The target was a portion of the retrovirus-related Pol polyprotein from transposon TNT 1-94, from Pentapetalae. Its modelled binding site combined an N-terminal strand and flanking loops with a neighbouring helical surface.

Target sequence: MSSYKFDIDKFNGSNDFTLWKLKMKAVLVHQGCAAALEAADKLRITMTDDEKKAMLEKAHSLILLSLTDEVLREVSEETTAAGMWKMLEDKFP

Starting nanobody (VHH): DVQLVESGGGLVQPGGSLRLSCAYSGSGYRVDIVDWYRQAPGKERELVAGIRRYRSGRADSTNYADSVKGRFTISRDSAKNTVYLQMNSLKPEDTAVYYCNAWVSRDGRVSSYWGQGTQVTVSS

The predicted pose of the binder on its target:
């Protein structure tokens, strides 16, 4: 587990979406929850239900935290990290 | 910068209780995600409990490691800028240094911070 400090700009709809995605993926990898962006059947077979839930919720919260209110409002109905990520990609090519 | 200070650790007998505090300095910050981790000697740091705030007006979401579920409770007092970990029914296997980790929202940015840790020792 790393003690590195992360510091990133929120995605506001106008800044570099590709760069924001790269930074966000790095955060998710470092936090051990990048798998939350994959299909559910790709999760490790040895994870307990509580471990899966915690990982999925943390990823969703990290993505949500990294969006300005304006962008969040457009994707807020997505309750999963993967759903929110896909909706962002659909809305911001 | 935000500083996190853990406190409330100590020596306690099996079956006892402790309440850890993670206080973050400053005002005007939004602290959105706080996790408690622990690390026993010779072991990897592991997640113990987390608390997450969604949007304003929503109840916080919490999660726990299986090994502490039903015994530990994480909570937040936003007026005091503090997250607590109430630890009940403590066991020798809970002996570790406990760290808090926070994700903070400020001025269009998001940042992570770690505290220095507080020692918890459960010994008969």
């Amino acid at each position: 587990m790393s003690s590195y400090k992360f510091d990133i700009d929120k995605f506001n709809g106008s800044n570099d979406f590709t760069l924001w995605k790269l930074k966000m993926k790095a955060v998710l990898v470092h936090q051990g929850c990048a798998a939350a962006l994959e299909a559910a059947d790709k999760l490790r077979i040895t994870m307990t239900d509580d471990e899966k839930k915690a990982m999925l919720e943390k990823a969703h919260s990290l993505i949500l935290l990294s969006l300005t209110d304006e962008v969040l409002r457009e994707v807020s109905e997505e309750t999963t990290a993967a759903g929110m990520w896909k909706m962002l990609e659909d809305k911001f090519p | 910068d935000v500083q996190l200070v853990e406190s409330g650790g100590g020596l306690v007998q099996p079956g006892g209780s402790l309440r850890l505090s993670c206080a973050y300095s400053g005002s005007g910050y939004r602290v959105d995600i706080v996790d408690w981790y622990r690390q026993a000697p010779g072991k990897e740091r592991e997640l113990v409990a987390g608390i997450r705030r969604y949007r304003s007006g929503r109840a916080d979401s919490t999660n726990y490691a299986d090994s502490v579920k039903g015994r530990f409770t994480i909570s937040r007092d936003s007026a005091k800028n503090t997250v607590y970990l109430q630890m009940n029914s403590l066991k020798p296997e809970d002996t570790a240094v406990y760290y808090c980790n926070a994700w903070v929202s400020r001025d269009g940015r998001v940042s992570s911070y770690w505290g220095q840790g507080t020692q918890v020792t459960v010994s008969s």

Nothing was measured in the lab: the structures were predicted, and each outcome was judged from the computed interface. Numbering is sequential along each chain, with no antibody scheme. Each variant was built on the working design, meaning the best so far.

## Variant 1: positions 35 and 111

D35→Q + S111→F scored far below the starting design. In CDR1, D35 had formed a salt bridge with target K58, while S111 in CDR3 had hydrogen-bonded to target D7. The variant could not be placed reliably, so lost charge pairing and added bulk were only possible explanations.

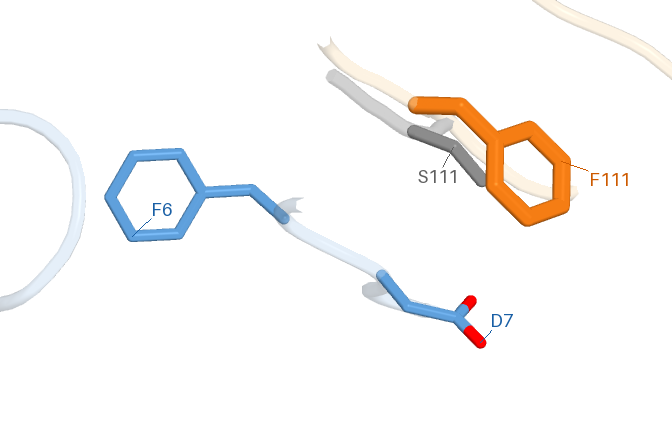
S111→F near target F6 and D7, with the old side chain gray, the new one orange and target residues blue. Here and below, any dashes link polar atoms that lie close in one sampled model; the discussion ignores those that don't recur across predictions.

## Variant 2: positions 54 and 110

Y54→I + V110→Y underperformed in silico. In CDR2, isoleucine 54 made firmer contact with target L64. In CDR3, tyrosine 110 kept valine's backbone hydrogen bond to target I8 but stopped packing against it, reaching target K10 and L62 instead. The ring may have fitted that space poorly.

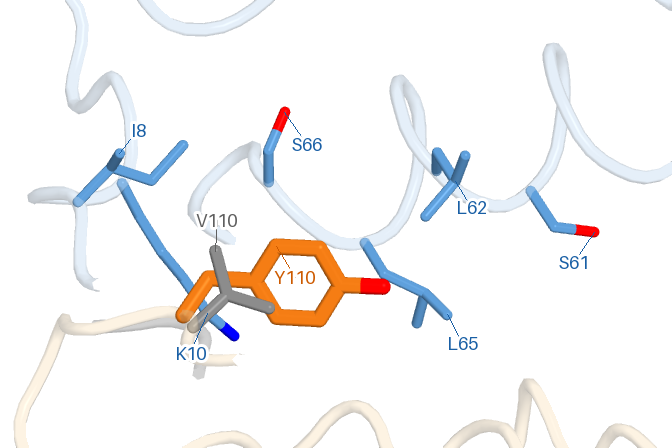
V110→Y among target I8, K10, L62, L65 and S66.

## Variant 3: positions 105, 108 and 112

The CDR3 combination S105→Q + G108→N + S112→W fell far below the starting design. Positions 105 and 108 still hydrogen-bonded to target K10. Tryptophan lost serine's side-chain bond to the target F6 backbone and lay against target F6, V27 and Q31. Binder W103 meanwhile lost F6 and Q31, suggesting competition for space.

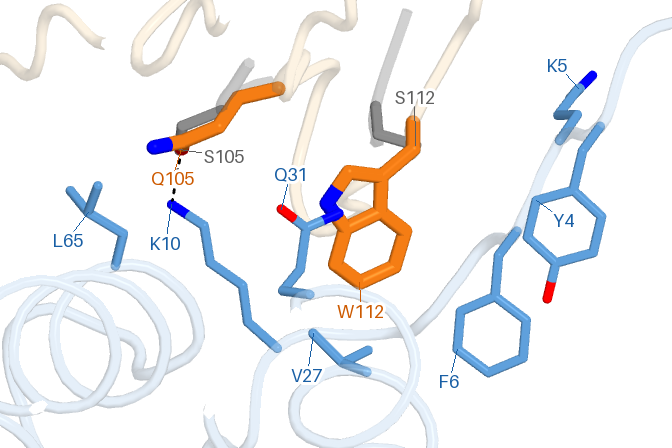
S112→W and S105→Q with target F6, K10, V27 and Q31.

## Variant 4: positions 32, 54 and 103

D32→S + Y54→P + W103→F scored level with the starting design and was not kept. CDR1 position 32 still touched target L65, and position 54 stayed peripheral. In CDR3, phenylalanine retained target F6, Q31 and L62 but lost V27, so the full tryptophan ring appeared dispensable.

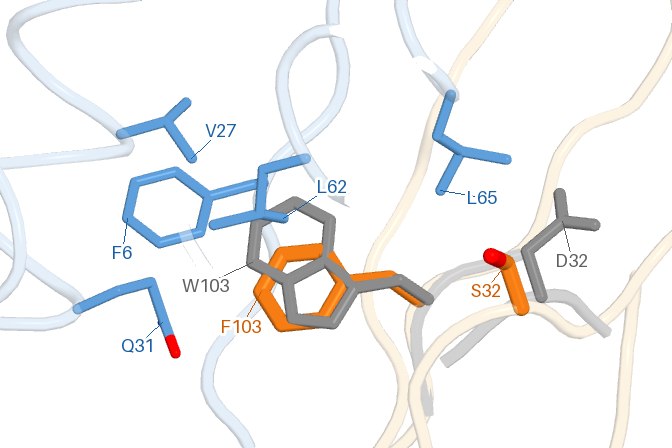
W103→F and D32→S beside target F6, V27, Q31, L62 and L65.

## Variant 5: positions 52 and 108

R52→L + G108→Y outperformed the start in silico and became the working design. In CDR2, leucine stayed against target E57 but gave up arginine's salt bridge to it and the contact with target S61. Position 108 kept its backbone bond to target K10. Binder I33 gained target L65, and the binder R106 backbone bonded to K10, perhaps outweighing the losses.

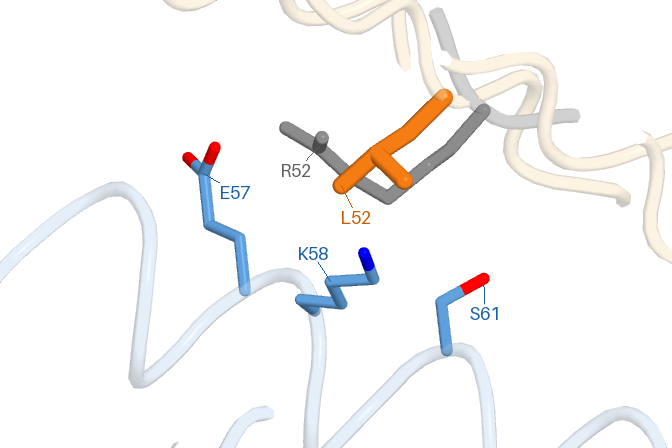
R52→L next to target E57, K58 and S61.

## Variant 6: positions 35 and 54

D35→N + Y54→F underperformed by a wide margin in silico. Asparagine only grazed target K58, where aspartate had made a salt bridge, while position 54 was marginal before and after. Because asparagine is about the size of aspartate, the missing charge was the likely cause.

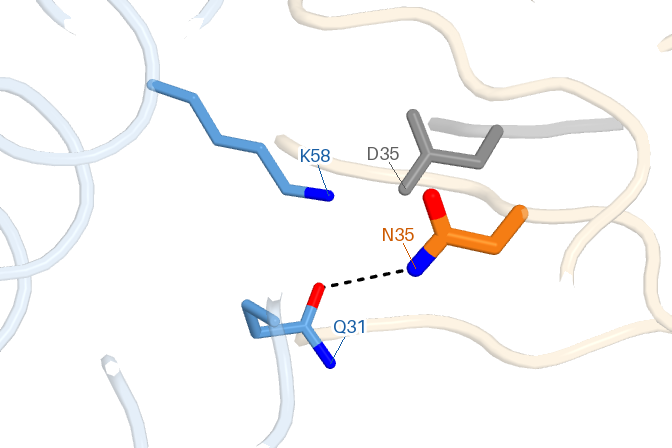
D35→N with target Q31 and K58.

## Variant 7: position 113

Y113→E alone scored above the working design and was carried forward. This CDR3 tyrosine had by then no consistent target contact, whereas glutamate formed a salt bridge with target K5. That pairing plausibly helped, although other contacts shifted too: binder R55 gained target L72, and binder S111 lost its hydrogen bond to target D7.

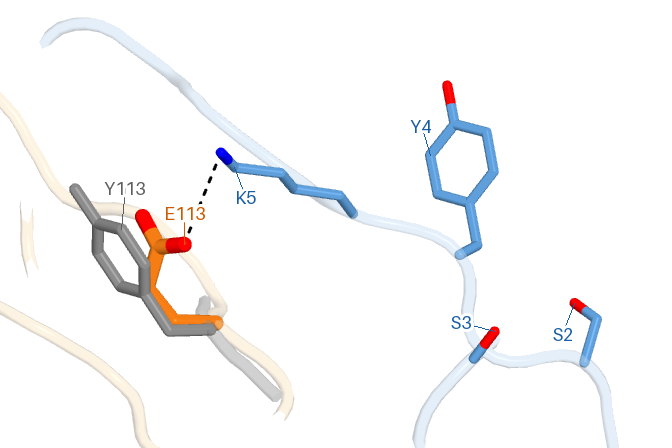
Y113→E alongside target S2, S3, Y4 and K5.

## Variant 8: positions 35 and 107

With D35→W + D107→E, the nanobody scored below the working design. Tryptophan leaned on target K58 but could not pair with its charge as aspartate had. Either acid at CDR3 position 107 hardly reached the target, making position 35 the likelier cause.

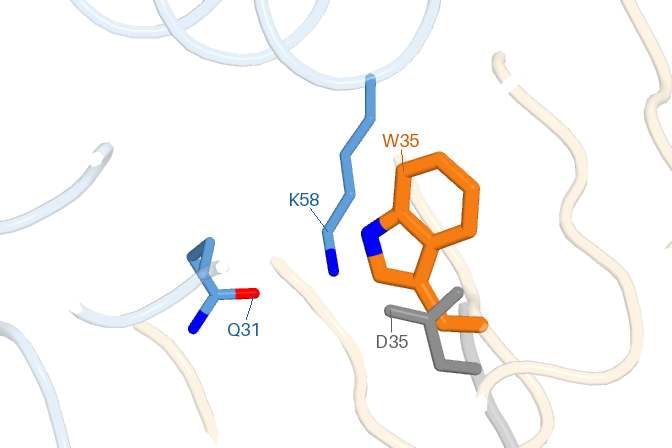
D35→W near target Q31 and K58.

## Variant 9: positions 105 and 112

S105→L + S112→Y scored far below the working design. The serines had hydrogen-bonded to target K10 and F6. The nanobody now adopted a different pose, with L105 against target T79 and T80 and Y112 against target D49. The larger side chains may have been hard to accommodate along the target strand.

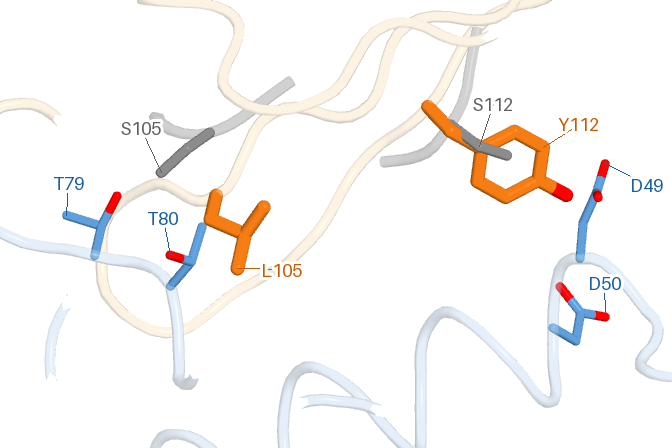
S112→Y and S105→L near target D49, D50, T79 and T80, with the old binder laid onto the new pose.

## Variant 10: positions 55 and 110

R55→S + V110→G underperformed heavily in silico. CDR2's R55 had touched target L64 and L72 and salt-bridged target D69, while V110 had nestled against target I8, L65 and S66. No dependable binding mode emerged, but glycine has no side chain to replace valine's packing, and serine lacks arginine's reach and charge.

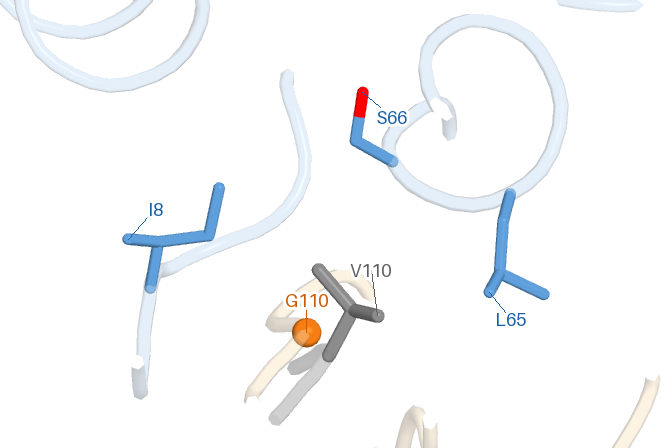
V110→G with target I8, L65 and S66, the variant superimposed on the earlier design's pose.

## Variant 11: positions 103, 108 and 110

W103→I + Y108→T + V110→I scored above the working design and replaced it. I103 kept target F6 and L62 while releasing V27 and Q31, and T108 preserved the backbone bond to target K10. I110 added target F6 to valine's contacts, as did binder S112 to its packing. A snugger fit around F6 was plausible, though no substitution was isolated.

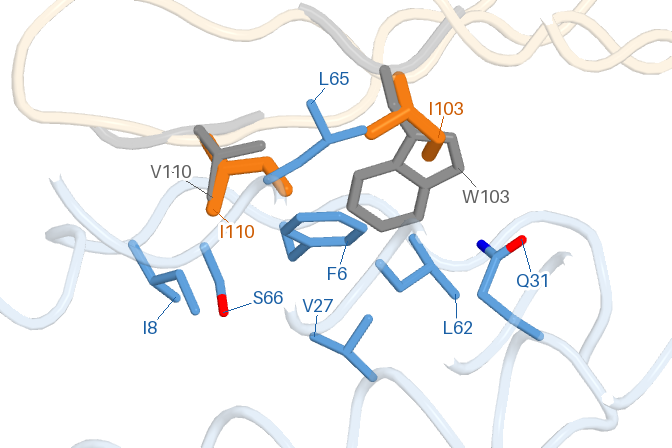
V110→I and W103→I among target F6, I8, L62 and L65.

## Variant 12: position 54

Y54→T made no appreciable difference in silico, so tyrosine stayed. Its hydrogen bond to target E57 disappeared, and threonine found no lasting contact, suggesting that this bond contributed little.

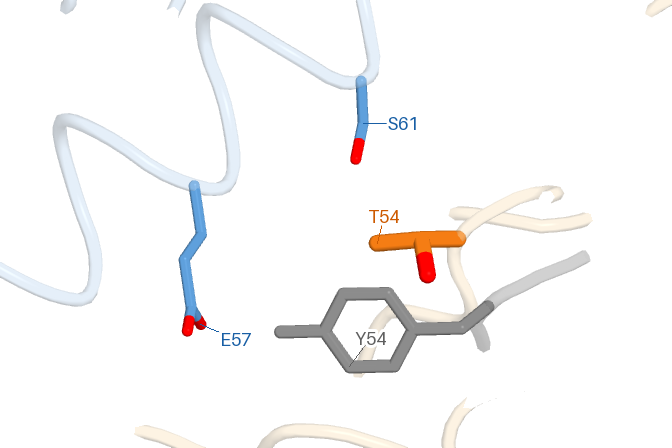
Y54→T beside target E57 and S61.

## Variant 13: positions 109 and 110

R109→M + I110→F came in below the working design. In CDR3, methionine still lay along the target strand but lost arginine's salt bridges to target D7 and D9. Phenylalanine kept isoleucine's contacts and reached target M24, while binder R55 lost its bridge to target D69. Lost charge pairing, extra bulk or both could have been responsible.

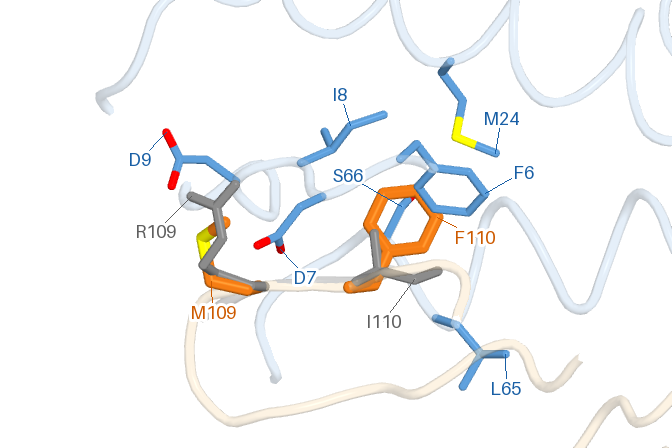
I110→F and R109→M with target F6, D7, I8, D9 and M24.

## Variant 14: positions 52, 111 and 113

L52→P + S111→G + E113→N underperformed in silico. Proline lost leucine's contacts with target E57 and S61, glycine scarcely met target D7, and asparagine gave up the salt bridge to target K5. With all three positions losing contact, the cost could not be assigned.

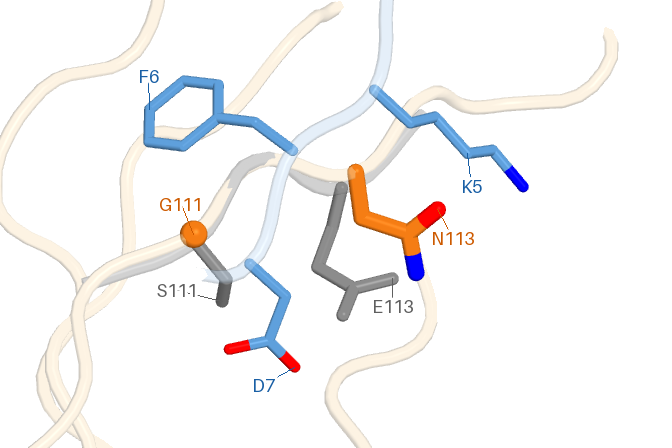
S111→G and E113→N along target K5, F6 and D7.

## Variant 15: positions 58 and 106

R58→I + R106→K scored below the working design. CDR2 position 58 lost only a glancing contact with target E57, and the backbone bond to target K10 passed from CDR3 position 106 to D107. These small shifts did not explain the drop.

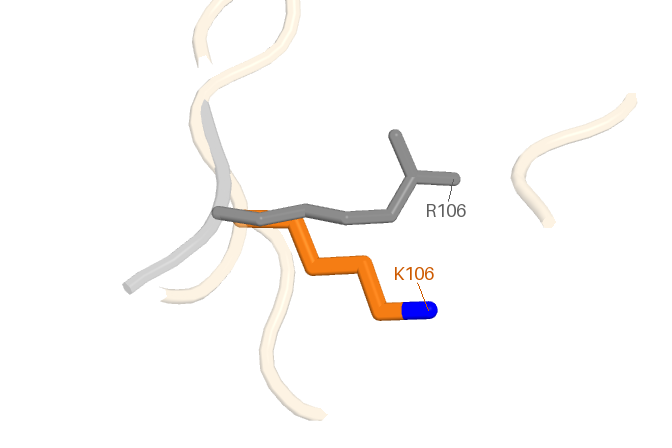
R106→K, with no target residue close enough to draw.

## Variant 16: positions 52 and 113

L52→I + E113→K roughly tied with the working design and was not adopted. Isoleucine kept target E57 and exchanged target S61 for K58. Lysine lost the salt bridge to target K5, which binder W114 now touched. Either the new packing compensated or the bridge was not essential.

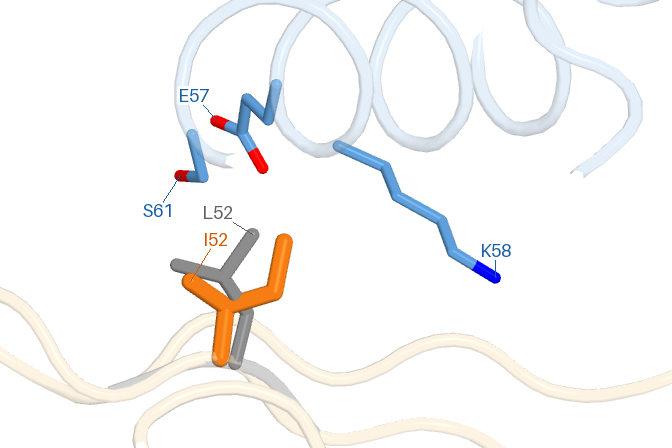
L52→I near target E57, K58 and S61.

## Variant 17: position 107

D107→S scored about the same as the working design, which kept its aspartate. Both residues only brushed target K10 and T68, consistent with a tolerant position at the interface edge.

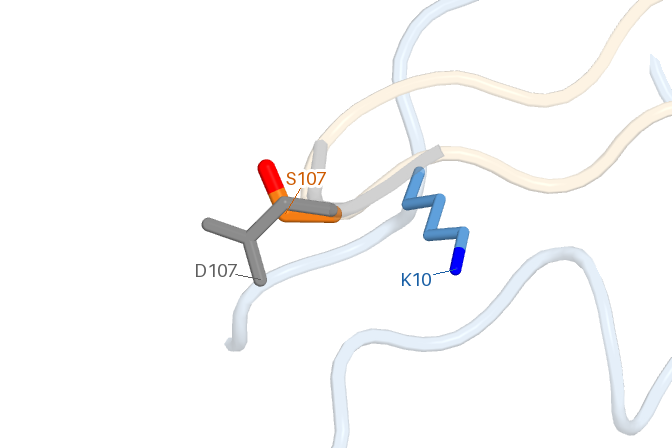
D107→S beside target K10.

## Variant 18: positions 105 and 110

S105→N + I110→S landed far below the working design. Asparagine maintained the hydrogen bond to target K10 and touched target L65. Serine 110 kept the backbone pairing but lost isoleucine's packing against target F6, I8 and L65. Leaving that hydrophobic patch unfilled was the likelier problem.

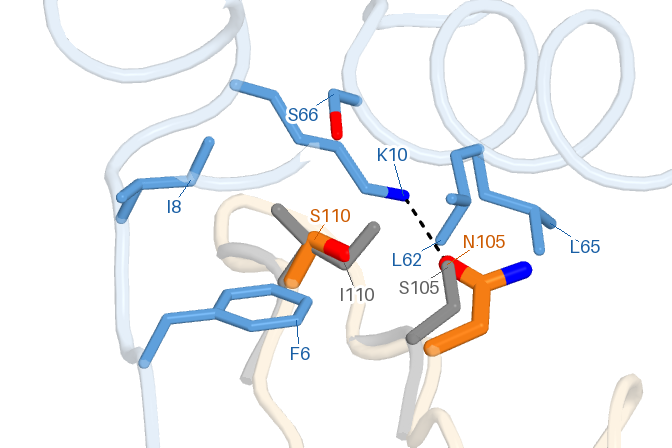
I110→S and S105→N with target F6, I8, K10 and L65.

## Variant 19: positions 105 and 112

S105→T + S112→N outperformed the working design in silico, and both substitutions were kept. Threonine traded the hydrogen bond to target K10 for contact with target L65. Asparagine preserved the bonds to the target Y4 and F6 backbone, and position 112 gained packing and a backbone hydrogen bond with target K5. Modest enlargement of these polar residues seemed to suit the site.

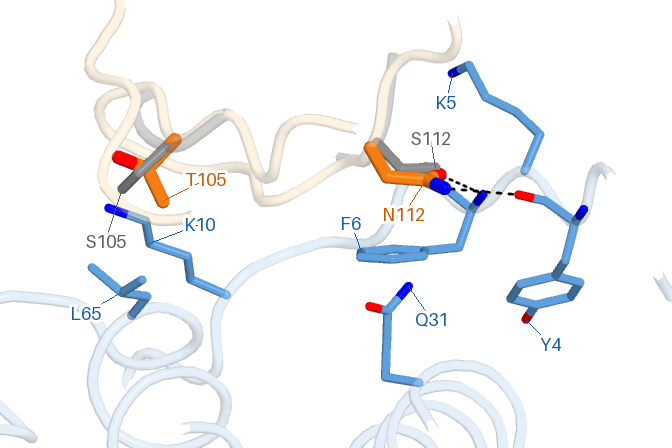
S112→N and S105→T among target Y4, K5, F6, K10 and L65.

## The resulting design and what the predictions favored

Variant 19 was the best overall and scored far above the start. It carried R52→L + W103→I + S105→T + G108→T + V110→I + S112→N + Y113→E.

Final sequence: DVQLVESGGGLVQPGGSLRLSCAYSGSGYRVDIVDWYRQAPGKERELVAGILRYRSGRADSTNYADSVKGRFTISRDSAKNTVYLQMNSLKPEDTAVYYCNAIVTRDTRISNEWGQGTQVTVSS

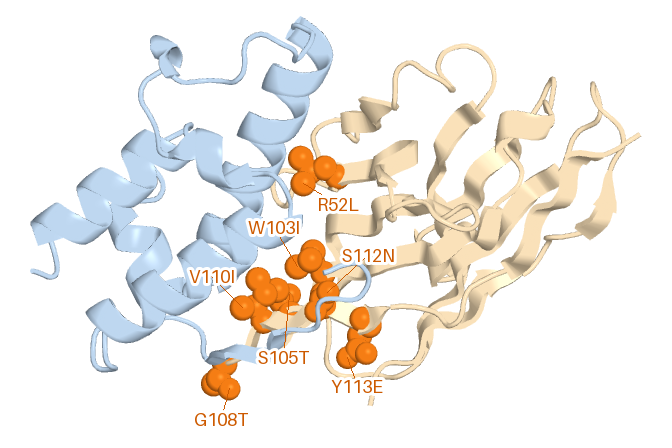
The final complex, with the target pale blue, the binder pale orange and side chains that differ from the start as orange spheres.

The predictions favored a CDR3 that paired with the target backbone, with binder positions 108, 110 and 112 opposite target K10, I8 and F6. Around that pairing, they favored medium-sized hydrophobic side chains, isoleucine at binder 103 and 110, over target F6, I8, L62 and L65. Compact polar residues, threonine at binder 105 and asparagine at 112, fared best alongside them.

Among charges, the best-supported choice was binder D35 facing target K58, since every variant replacing it scored lower. Binder R109 against target D7 and D9 had weaker support, and binder E113 near target K5 helped but appeared replaceable. Leucine or isoleucine suited binder 52, while 54 and 107 tolerated change.

The predictions disfavored variants with a neutral residue at binder 35, an aromatic ring at 112, or glycine, serine or an aromatic ring at 110. Each of those came with other substitutions, so the warnings rest on recurring patterns rather than isolated tests.